Side-chain substitutions in a nanobody facing a DUF3297 domain-containing protein

The target was a DUF3297 domain-containing protein from Variovorax, possibly only one domain of it. The surface covered by the binder, a nanobody, had a greasy centre of aliphatic and aromatic side chains, supplied by strands and a short helix. Around it lay loops rich in charged residues, with a proline and a glycine offering flat or open ground. Such a surface asks a binder for a hydrophobic anchor in the middle and for well-matched polar groups at the rim. None of what follows has been tested at the bench: the structures and the effects of mutation alike are computed predictions.

Target sequence: MTEANPIPPLPDHLSIDPRSPHYLAGVFEHDIGIRFNDKERGDVEEYCISEGWIKVPAGKTLDRKGKPLLIKLKGKVEAFYR
Starting nanobody sequence: QVKLEESGGGLVQAGGSLRLSCAASGRISSIKNVGWFRQTPGKERELVAAISSYDGNIHYADSVKGRFTISRDNAKSTVYLQMNSLKPEDTAVYYCAALIRGFRYDYWGPGTQVTVSS

Predicted complex (target, then binder):
């Protein structure tokens, strides 16, 4: 029998990058939704609600290391558990 | 469309070592991170280590830093967890999981038992 712990609150700033200071491991086993300018996006890899931006892959564009290039989009950000 | 399977678990004495393997198949090019989680009965899963598929950035839980090493072999589509200096509190079912899109680890292996005797 698994004891349920409270789901941690979603942070103001979250990144999937394991080296980011904004990597918060406890949230990633849950289903997280991101709404940007009132429309859901499923491709968000980093967000900051208070600063009002998200980072998403720039299509198929790659950086010099072959990693998908991320672009920052400024706007209204909401994060929620589904 | 991603399948993960762990192997390498077993019974080991405290102070010993094991290496876990997580073999990935299917649409593996979409995997952004692979994580190792562990769970003991009556507790929630905890992340042990994670590695980025693109740049190899790594995270370790504080409880395993210096003892565990995560690595990958892209040619074999396999992520490893080298566990050294094992302690009885490392006893758990170990799962590998893949993050494909967004913030959720969507694909999970069936788990492999690691038991560390004192």
């Amino acid at each position: 029998m698994t004891e349920a712990n409270p789901i941690p609150p979603l942070p103001d700033h979250l990144s999937i990058d394991p080296r980011s200071p904004h990597y918060l491991a406890g949230v990633f086993e849950h289903d997280i939704g991101i709404r940007f300018n009132d429309k859901e996006r499923g491709d968000v890899e980093e967000y900051c609600i208070s600063e009002g931006w998200i980072k998403v892959p720039a299509g198929k564009t790659l950086d010099r290391k072959g990693k998908p290039l991320l672009i920052k989009l400024k706007g209204k950000v909401e994060a929620f558990y589904r | 469309q991603v399948k993960l399977e762990e192997s390498g678990g077993g019974l080991v004495q405290a102070g010993g070592s094991l290496r876990l393997s997580c073999a990935a198949s299917g649409r593996i090019s979409s995997i952004k991170n692979v994580g190792w989680f562990r769970q003991t009965p009556g507790k929630e899963r905890e992340l042990v280590a994670a590695i980025s598929s693109y740049d190899g950035n790594i995270h370790y839980a504080d409880s395993v830093k210096g003892r565990f090493t995560i690595s990958r072999d892209n040619a074999k589509s396999t992520v490893y967890l080298q566990m050294n200096s094992l302690k009885p509190e490392d006893t758990a079912v170990y799962y590998c999981a893949a993050l494909i899109r967004g913030f959720r680890y969507d694909y999970w292996g069936p788990g492999t038992q690691v038991t560390v005797s004192s």

Nanobody residues are numbered sequentially along the chain shown, not by an antibody scheme. In the starting model, Phe103 of the third binding loop (CDR3) was the anchor, packed among target residues Leu14, Ile16, Phe28, Ile32, Ile34, Val44 and Tyr47. Beside it, Gly102 paired backbone to backbone with target Gly42, and Arg104 formed a salt bridge with target Asp31. The first loop (CDR1) placed Lys32 against target Glu45 and Asn33 near Ile16 and Pro18. The second (CDR2) reached Asp17, Pro18, Arg19 and Lys67 of the target. Each trial below was compared with the best design up to that point, called the reference.

The first trial was Asn33→Gln, in CDR1. Asn33 hydrogen-bonded through its side chain to the backbone of target Ile16 and packed against target Pro18. In the Asn33→Gln variant, the bond with the target was predicted to be stronger than in the reference, and this design became the new reference. Gln33 kept the hydrogen bond to Ile16 but lost the contact with Pro18. Elsewhere, the backbone of binder Leu47 gained a hydrogen bond to target Glu29. The two side chains share the same amide chemistry and differ in length, so the longer reach may have helped, though the contacts do not settle it.

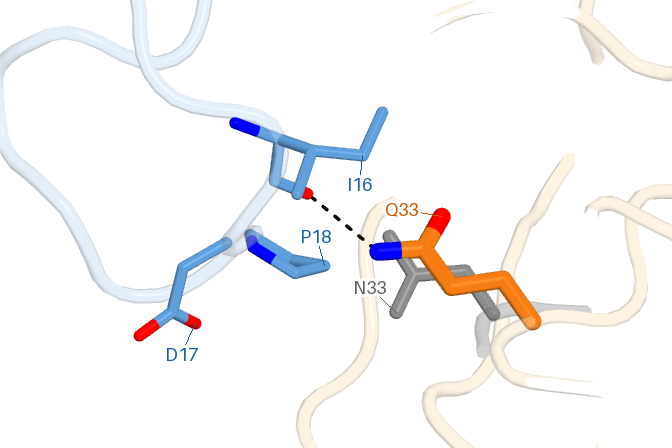
Asn33→Gln beside target residues Ile16, Asp17 and Pro18, with the old side chain in gray, the new one in orange and the target's residues in blue. Only one of the repeated predictions is pictured each time, with dashes for its possible hydrogen bonds; some don't hold up in repeat predictions, and the text doesn't count them.

The second trial changed the same position again, Gln33→Asp. Gln33 held the backbone of target Ile16 by its side-chain hydrogen bond. The Asp33 form of the binder was predicted to grip the target less tightly, and the reference stood. Asp33 made no lasting contact with the target. A likely reason is the new negative charge, placed without a positive partner next to a stretch of target that includes Asp17.

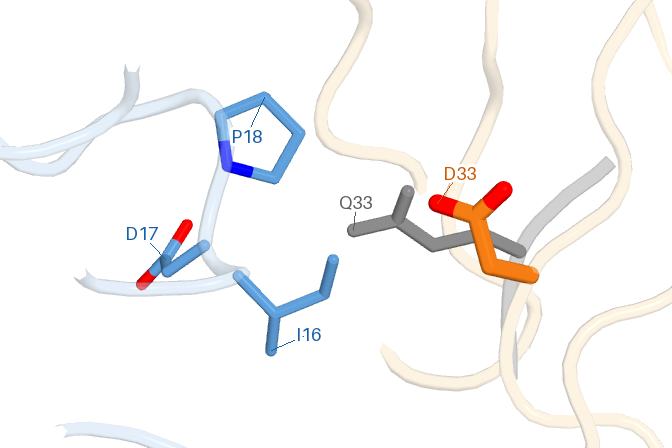
Gln33→Asp beside target residues Ile16, Asp17 and Pro18.

Next came Tyr105→Ala, at the end of CDR3. In the reference, Tyr105 had only marginal contact with target Phe28. There was reason to expect from the model that Tyr105→Ala would make binding much weaker, and it was not kept. Ala105 in fact showed a backbone hydrogen bond and packing with Phe28, while binder Leu47 lost its contacts with target Glu29. The contacts at position 105 therefore do not explain so large a loss. The missing aromatic ring may have mattered to the shape of the loop itself, but that is conjecture.

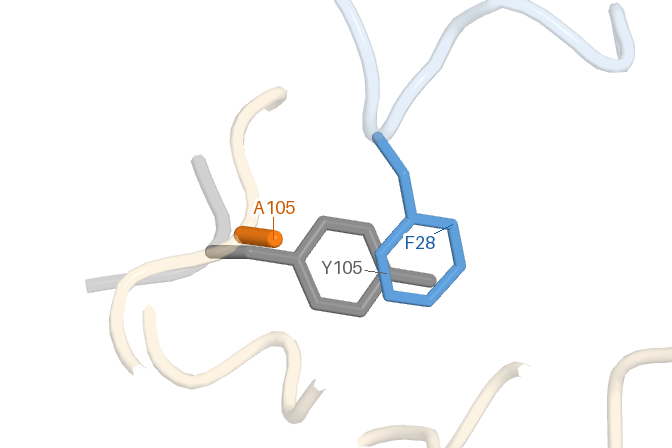
Tyr105→Ala beside target residue Phe28.

The fourth trial was Ser52→Thr, in CDR2. Ser52 sat at the edge of target Pro18 with hardly any contact. Binding was evaluated computationally for Ser52→Thr, which was predicted to help, and the mutation was carried forward into a new reference. Thr52 packed against Pro18. Threonine keeps the hydroxyl of serine and adds a methyl group, and that small nonpolar addition probably suited the proline surface.

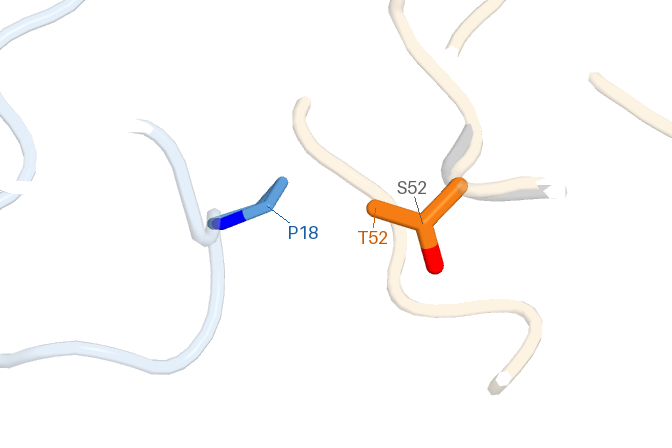
Ser52→Thr beside target residue Pro18.

Tyr54→Phe followed, also in CDR2. Tyr54 lay over target Lys67 and Pro68. Carrying Phe54, the binder was predicted to form an interaction with the target that matched that of the reference, which was retained. Phe54 rested on target Gly66 and Lys67 instead. The only group removed was the hydroxyl, which had made no hydrogen bond to the target in the model, so its loss plausibly cost little.

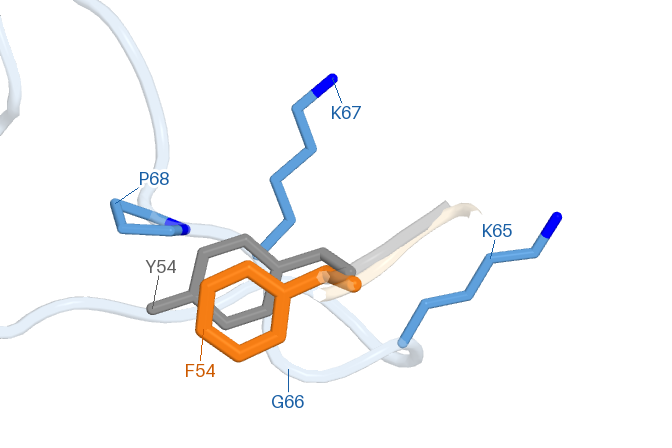
Tyr54→Phe beside target residues Lys65, Gly66, Lys67 and Pro68.

The sixth trial was Arg101→Tyr, in CDR3. Arg101 packed against target Gly42. For Arg101→Tyr vs. the reference, the predicted binding gave the advantage to the reference, which stayed in place. Tyr101 packed against the same glycine, so the contacts do not account for the decline. The bulk of a rigid aromatic ring in this tight loop is one possible cause.

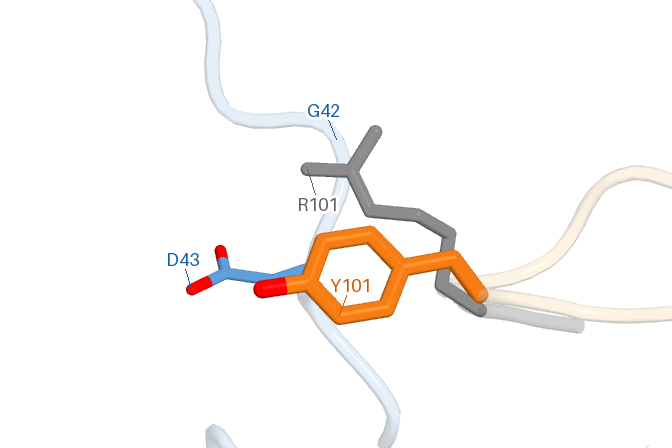
Arg101→Tyr beside target residues Gly42 and Asp43.

Phe103→Val then altered the anchor itself. Phe103 packed on a broad set of target residues: Leu14, Ser15, Ile16, Phe28, Ile32, Ile34, Val44, Glu45 and Tyr47. In the Phe103→Val variant, the bond with the target was predicted to be about as strong as in the reference, and the reference was unchanged. Val103 touched only Ile16, Phe28, Ile32 and Glu45, and binder Arg104 lost its packing on target Asp31. Valine is smaller but still nonpolar, which may be why the prediction held up; the contact loss alone would have suggested a decline.

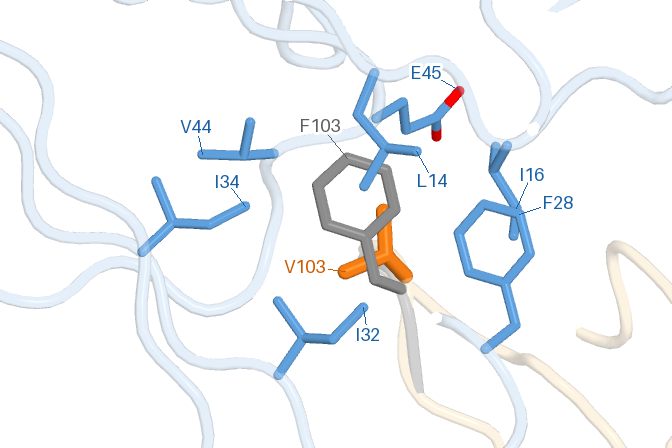
Phe103→Val beside target residues Leu14, Ile16, Phe28, Ile32, Ile34, Val44 and Glu45.

The eighth trial, Arg104→Asn, concerned the neighbouring residue. Arg104 formed a salt bridge with target Asp31, but it also lay close to target Arg82, a like charge. The Asn104 form of the binder was predicted to grip the target more tightly, and it became the new reference. Asn104 still packed on Asp31, and its side chain hydrogen-bonded to the backbone of target Ile32. Binder Lys32 also packed on target Glu45. The exchange probably removed a repulsion between two arginines while a neutral hydrogen bond made up for the lost salt bridge.

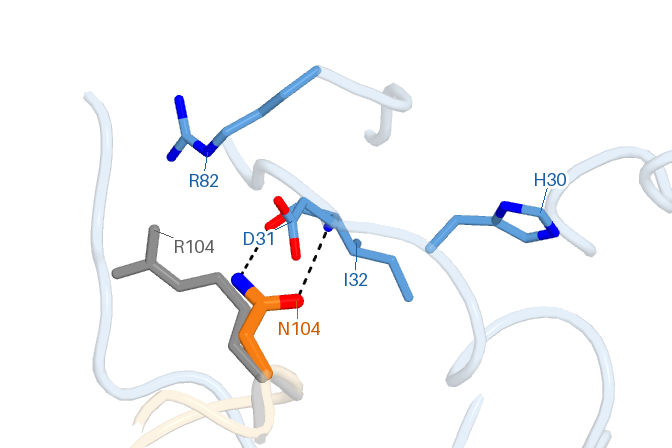
Arg104→Asn beside target residues His30, Asp31, Ile32 and Arg82.

Gly102→Ser was tried next. Gly102 had no side chain to offer and met the target through its backbone pairing with Gly42. There was reason to expect from the model that Gly102→Ser would make binding weaker, and the mutation was dropped. Ser102 kept the backbone pairing and even added side-chain hydrogen bonds to the backbone of target residues 41 to 44. Yet binder Leu99 lost its packing on target Ile16, Arg101 its packing on Asp43, and Phe103 its packing on Glu46. The added side chain probably crowded the loop and disturbed its neighbours.

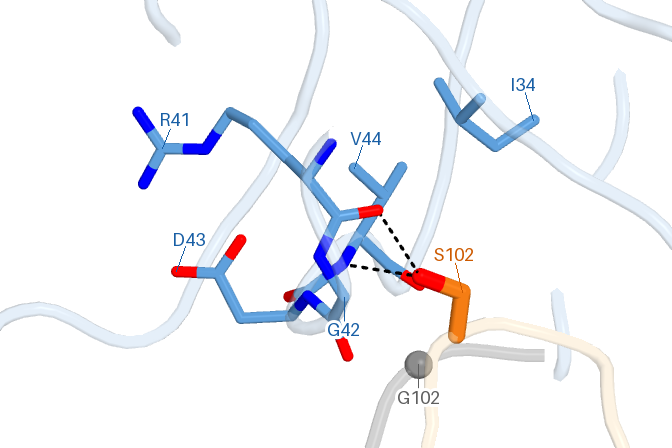
Gly102→Ser beside target residues Ile34, Arg41, Gly42, Asp43 and Val44.

The tenth trial, Gln33→Asn, put the original residue back at position 33, now alongside Thr52 and Asn104. Gln33 hydrogen-bonded to the backbone of target Ile16. Binding was evaluated computationally for Gln33→Asn, which was predicted neither to help nor to hurt, so Gln33 stayed. Asn33 scarcely met Ile16. The hydrogen bond thus seemed to contribute little in this setting, and either neutral amide was tolerated.

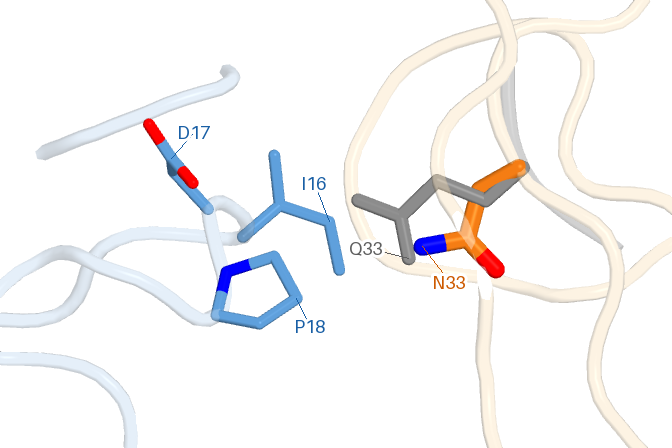
Gln33→Asn beside target residues Ile16, Asp17 and Pro18.

Asp55→Tyr, in CDR2, replaced a charge with an aromatic ring. Asp55 formed a salt bridge with target Lys67. Carrying Tyr55, the binder was predicted to form an interaction with the target that matched that of the reference, which was kept. Tyr55 packed on target Lys65 and Lys67 and hydrogen-bonded to target Asp63, while binder Lys32 lost its packing on Glu45. The new contacts may have offset the lost ion pair.

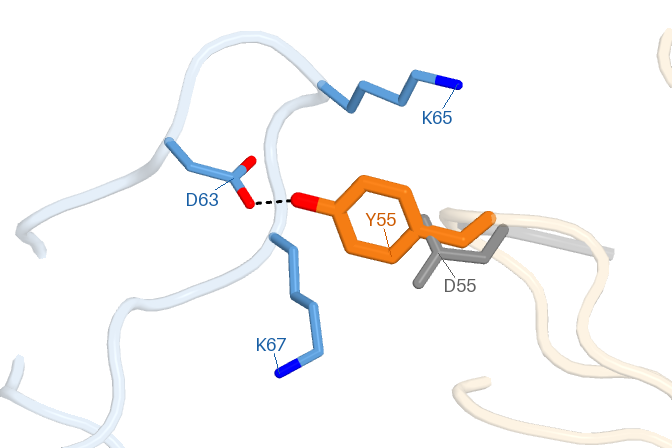
Asp55→Tyr beside target residues Asp63, Lys65 and Lys67.

Tyr54→Ile returned to the neighbouring position. Tyr54 now packed on target Gly66, Lys67 and Pro68. For Tyr54→Ile vs. the reference, the predicted binding was a tie, and the reference remained. Ile54 touched only Lys67. Its smaller footprint carried no evident penalty, which suggests that this edge of the interface needs no aromatic ring.

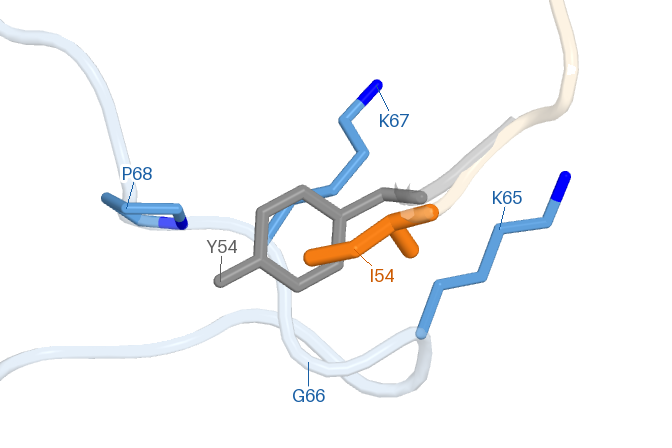
Tyr54→Ile beside target residues Lys65, Gly66, Lys67 and Pro68.

Arg101→Leu tested a second replacement at position 101. Arg101 packed on target Gly42 and Asp43. In the Arg101→Leu variant, the bond with the target was predicted to be about as strong as in the reference, which was not replaced. Leu101 packed on the same two residues. The positive charge of arginine therefore appeared dispensable, and a flexible aliphatic chain seemed able to fill its place.

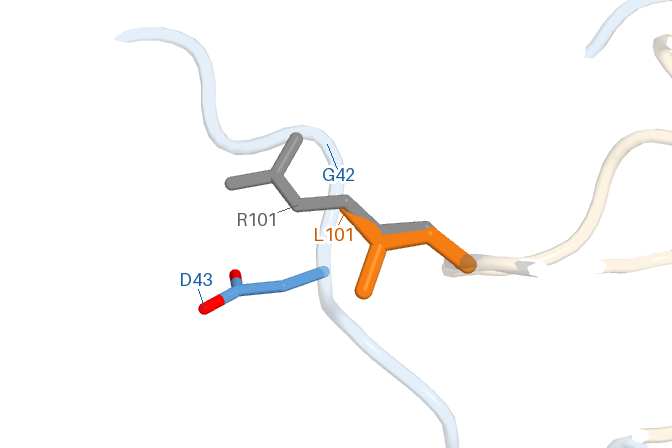
Arg101→Leu beside target residues Gly42 and Asp43.

Asn57→Asp, in CDR2, introduced a negative charge. Asn57 hydrogen-bonded to target Asp17 and packed on target Pro18 and Arg19. The Asp57 form of the binder was predicted to grip the target just as tightly, and the reference was retained. Asp57 gained a salt bridge with Arg19 but now stood close to the like charge of Asp17. Attraction and repulsion may roughly have cancelled.

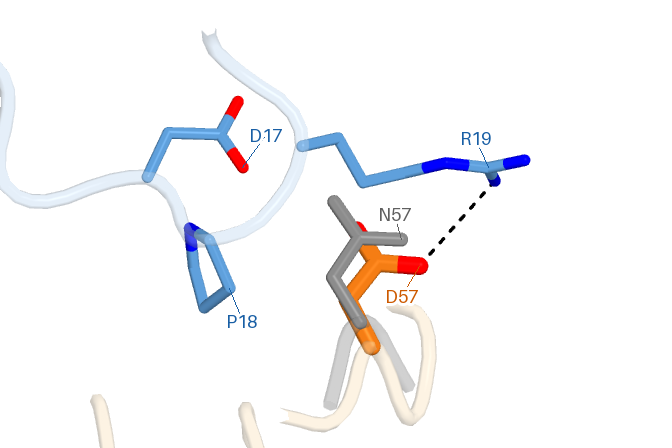
Asn57→Asp beside target residues Asp17, Pro18 and Arg19.

His59→Val came next, also in CDR2. His59 packed on target Pro18, Tyr23 and Ala25. There was reason to expect from the model that His59→Val would make binding weaker, and His59 was kept. Val59 still packed on Pro18 and Tyr23 but not on Ala25, and several contacts made by other binder residues disappeared, including the Gly102 backbone pairing with Gly42. The smaller side chain probably filled this spot less well.

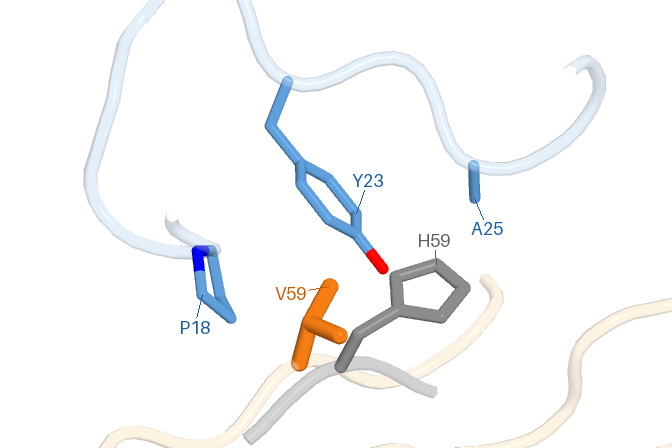
His59→Val beside target residues Pro18, Tyr23 and Ala25.

Gly102→Gln placed a longer side chain at the glycine position. Gly102 again paired through its backbone with target Gly42. Binding was evaluated computationally for Gly102→Gln, which was predicted to hurt it greatly, and the mutation was discarded. Gln102 packed on target Ile34, Gly42 and Val44 and hydrogen-bonded to the backbone of residues 42 to 44, but the glycine's backbone pairing was gone. Arg101 and Phe103 again lost packing on Asp43 and Glu46. Bulk at this position is the likeliest culprit.

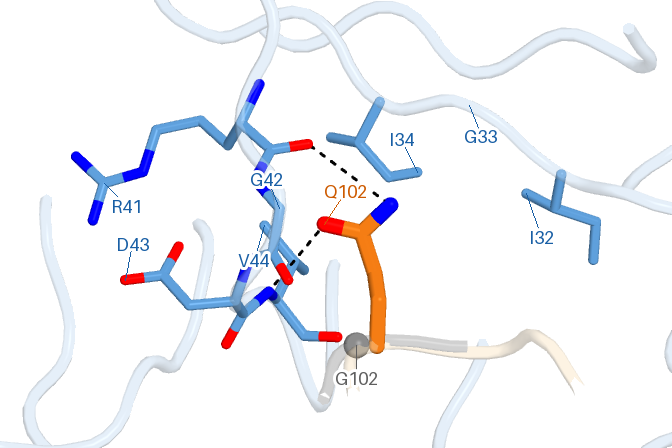
Gly102→Gln beside target residues Ile32, Gly33, Ile34, Arg41, Gly42, Asp43 and Val44.

Asn57→Tyr was the next mutation at position 57. Asn57 hydrogen-bonded to target Asp17 and packed on Pro18 and Arg19. Carrying Tyr57, the binder was predicted to form an interaction with the target that matched that of the reference, and no change was made. Tyr57 kept the packing on Pro18 and Arg19 without the hydrogen bond. Binder Asp55 shifted its salt bridge from target Lys67 to Arg19. The ring's packing may have made up for the lost polar contact.

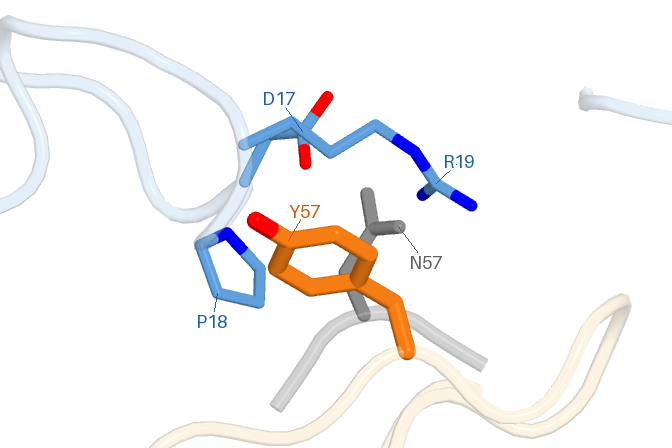
Asn57→Tyr beside target residues Asp17, Pro18 and Arg19.

With the trials complete, the best design was the one carrying Asn33→Gln + Ser52→Thr + Arg104→Asn. It was predicted to bind far more strongly than the starting nanobody.

Sequence of the best design: QVKLEESGGGLVQAGGSLRLSCAASGRISSIKQVGWFRQTPGKERELVAAITSYDGNIHYADSVKGRFTISRDNAKSTVYLQMNSLKPEDTAVYYCAALIRGFNYDYWGPGTQVTVSS

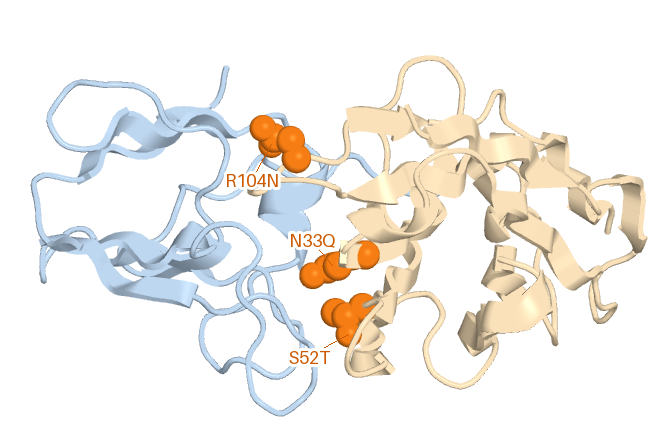
The whole final complex, with the target in pale blue, the binder in pale orange and the side chains that differ from the start shown as orange spheres.

Taken together, the predictions favor a binder that sets a nonpolar side chain at position 103 into the target's hydrophobic centre, around Ile16, Phe28 and Ile32; phenylalanine covered more of it, but valine was predicted to do as well. Position 102 should remain glycine, since both side chains tried there were unfavorable, the larger one more so, despite added hydrogen bonds. Position 104 favors a neutral, polar asparagine, near Asp31 and away from a clash of charge with Arg82. Position 105 favors tyrosine over alanine, for reasons the contacts leave open.

Around Pro18, the predictions favor threonine at position 52 and histidine rather than valine at 59. Position 33 calls for a neutral amide and not aspartate; glutamine was favored over asparagine at first, but the two were level once the other mutations were present. Position 101 accepts arginine or leucine but not tyrosine. Positions 54, 55 and 57 tolerated every change tried, so they offer freedom more than gain. What to avoid, above all, is bulk at the glycine and unpaired negative charge beside Ile16. A count of contacts was an unreliable guide here, and each of these preferences still awaits experiment.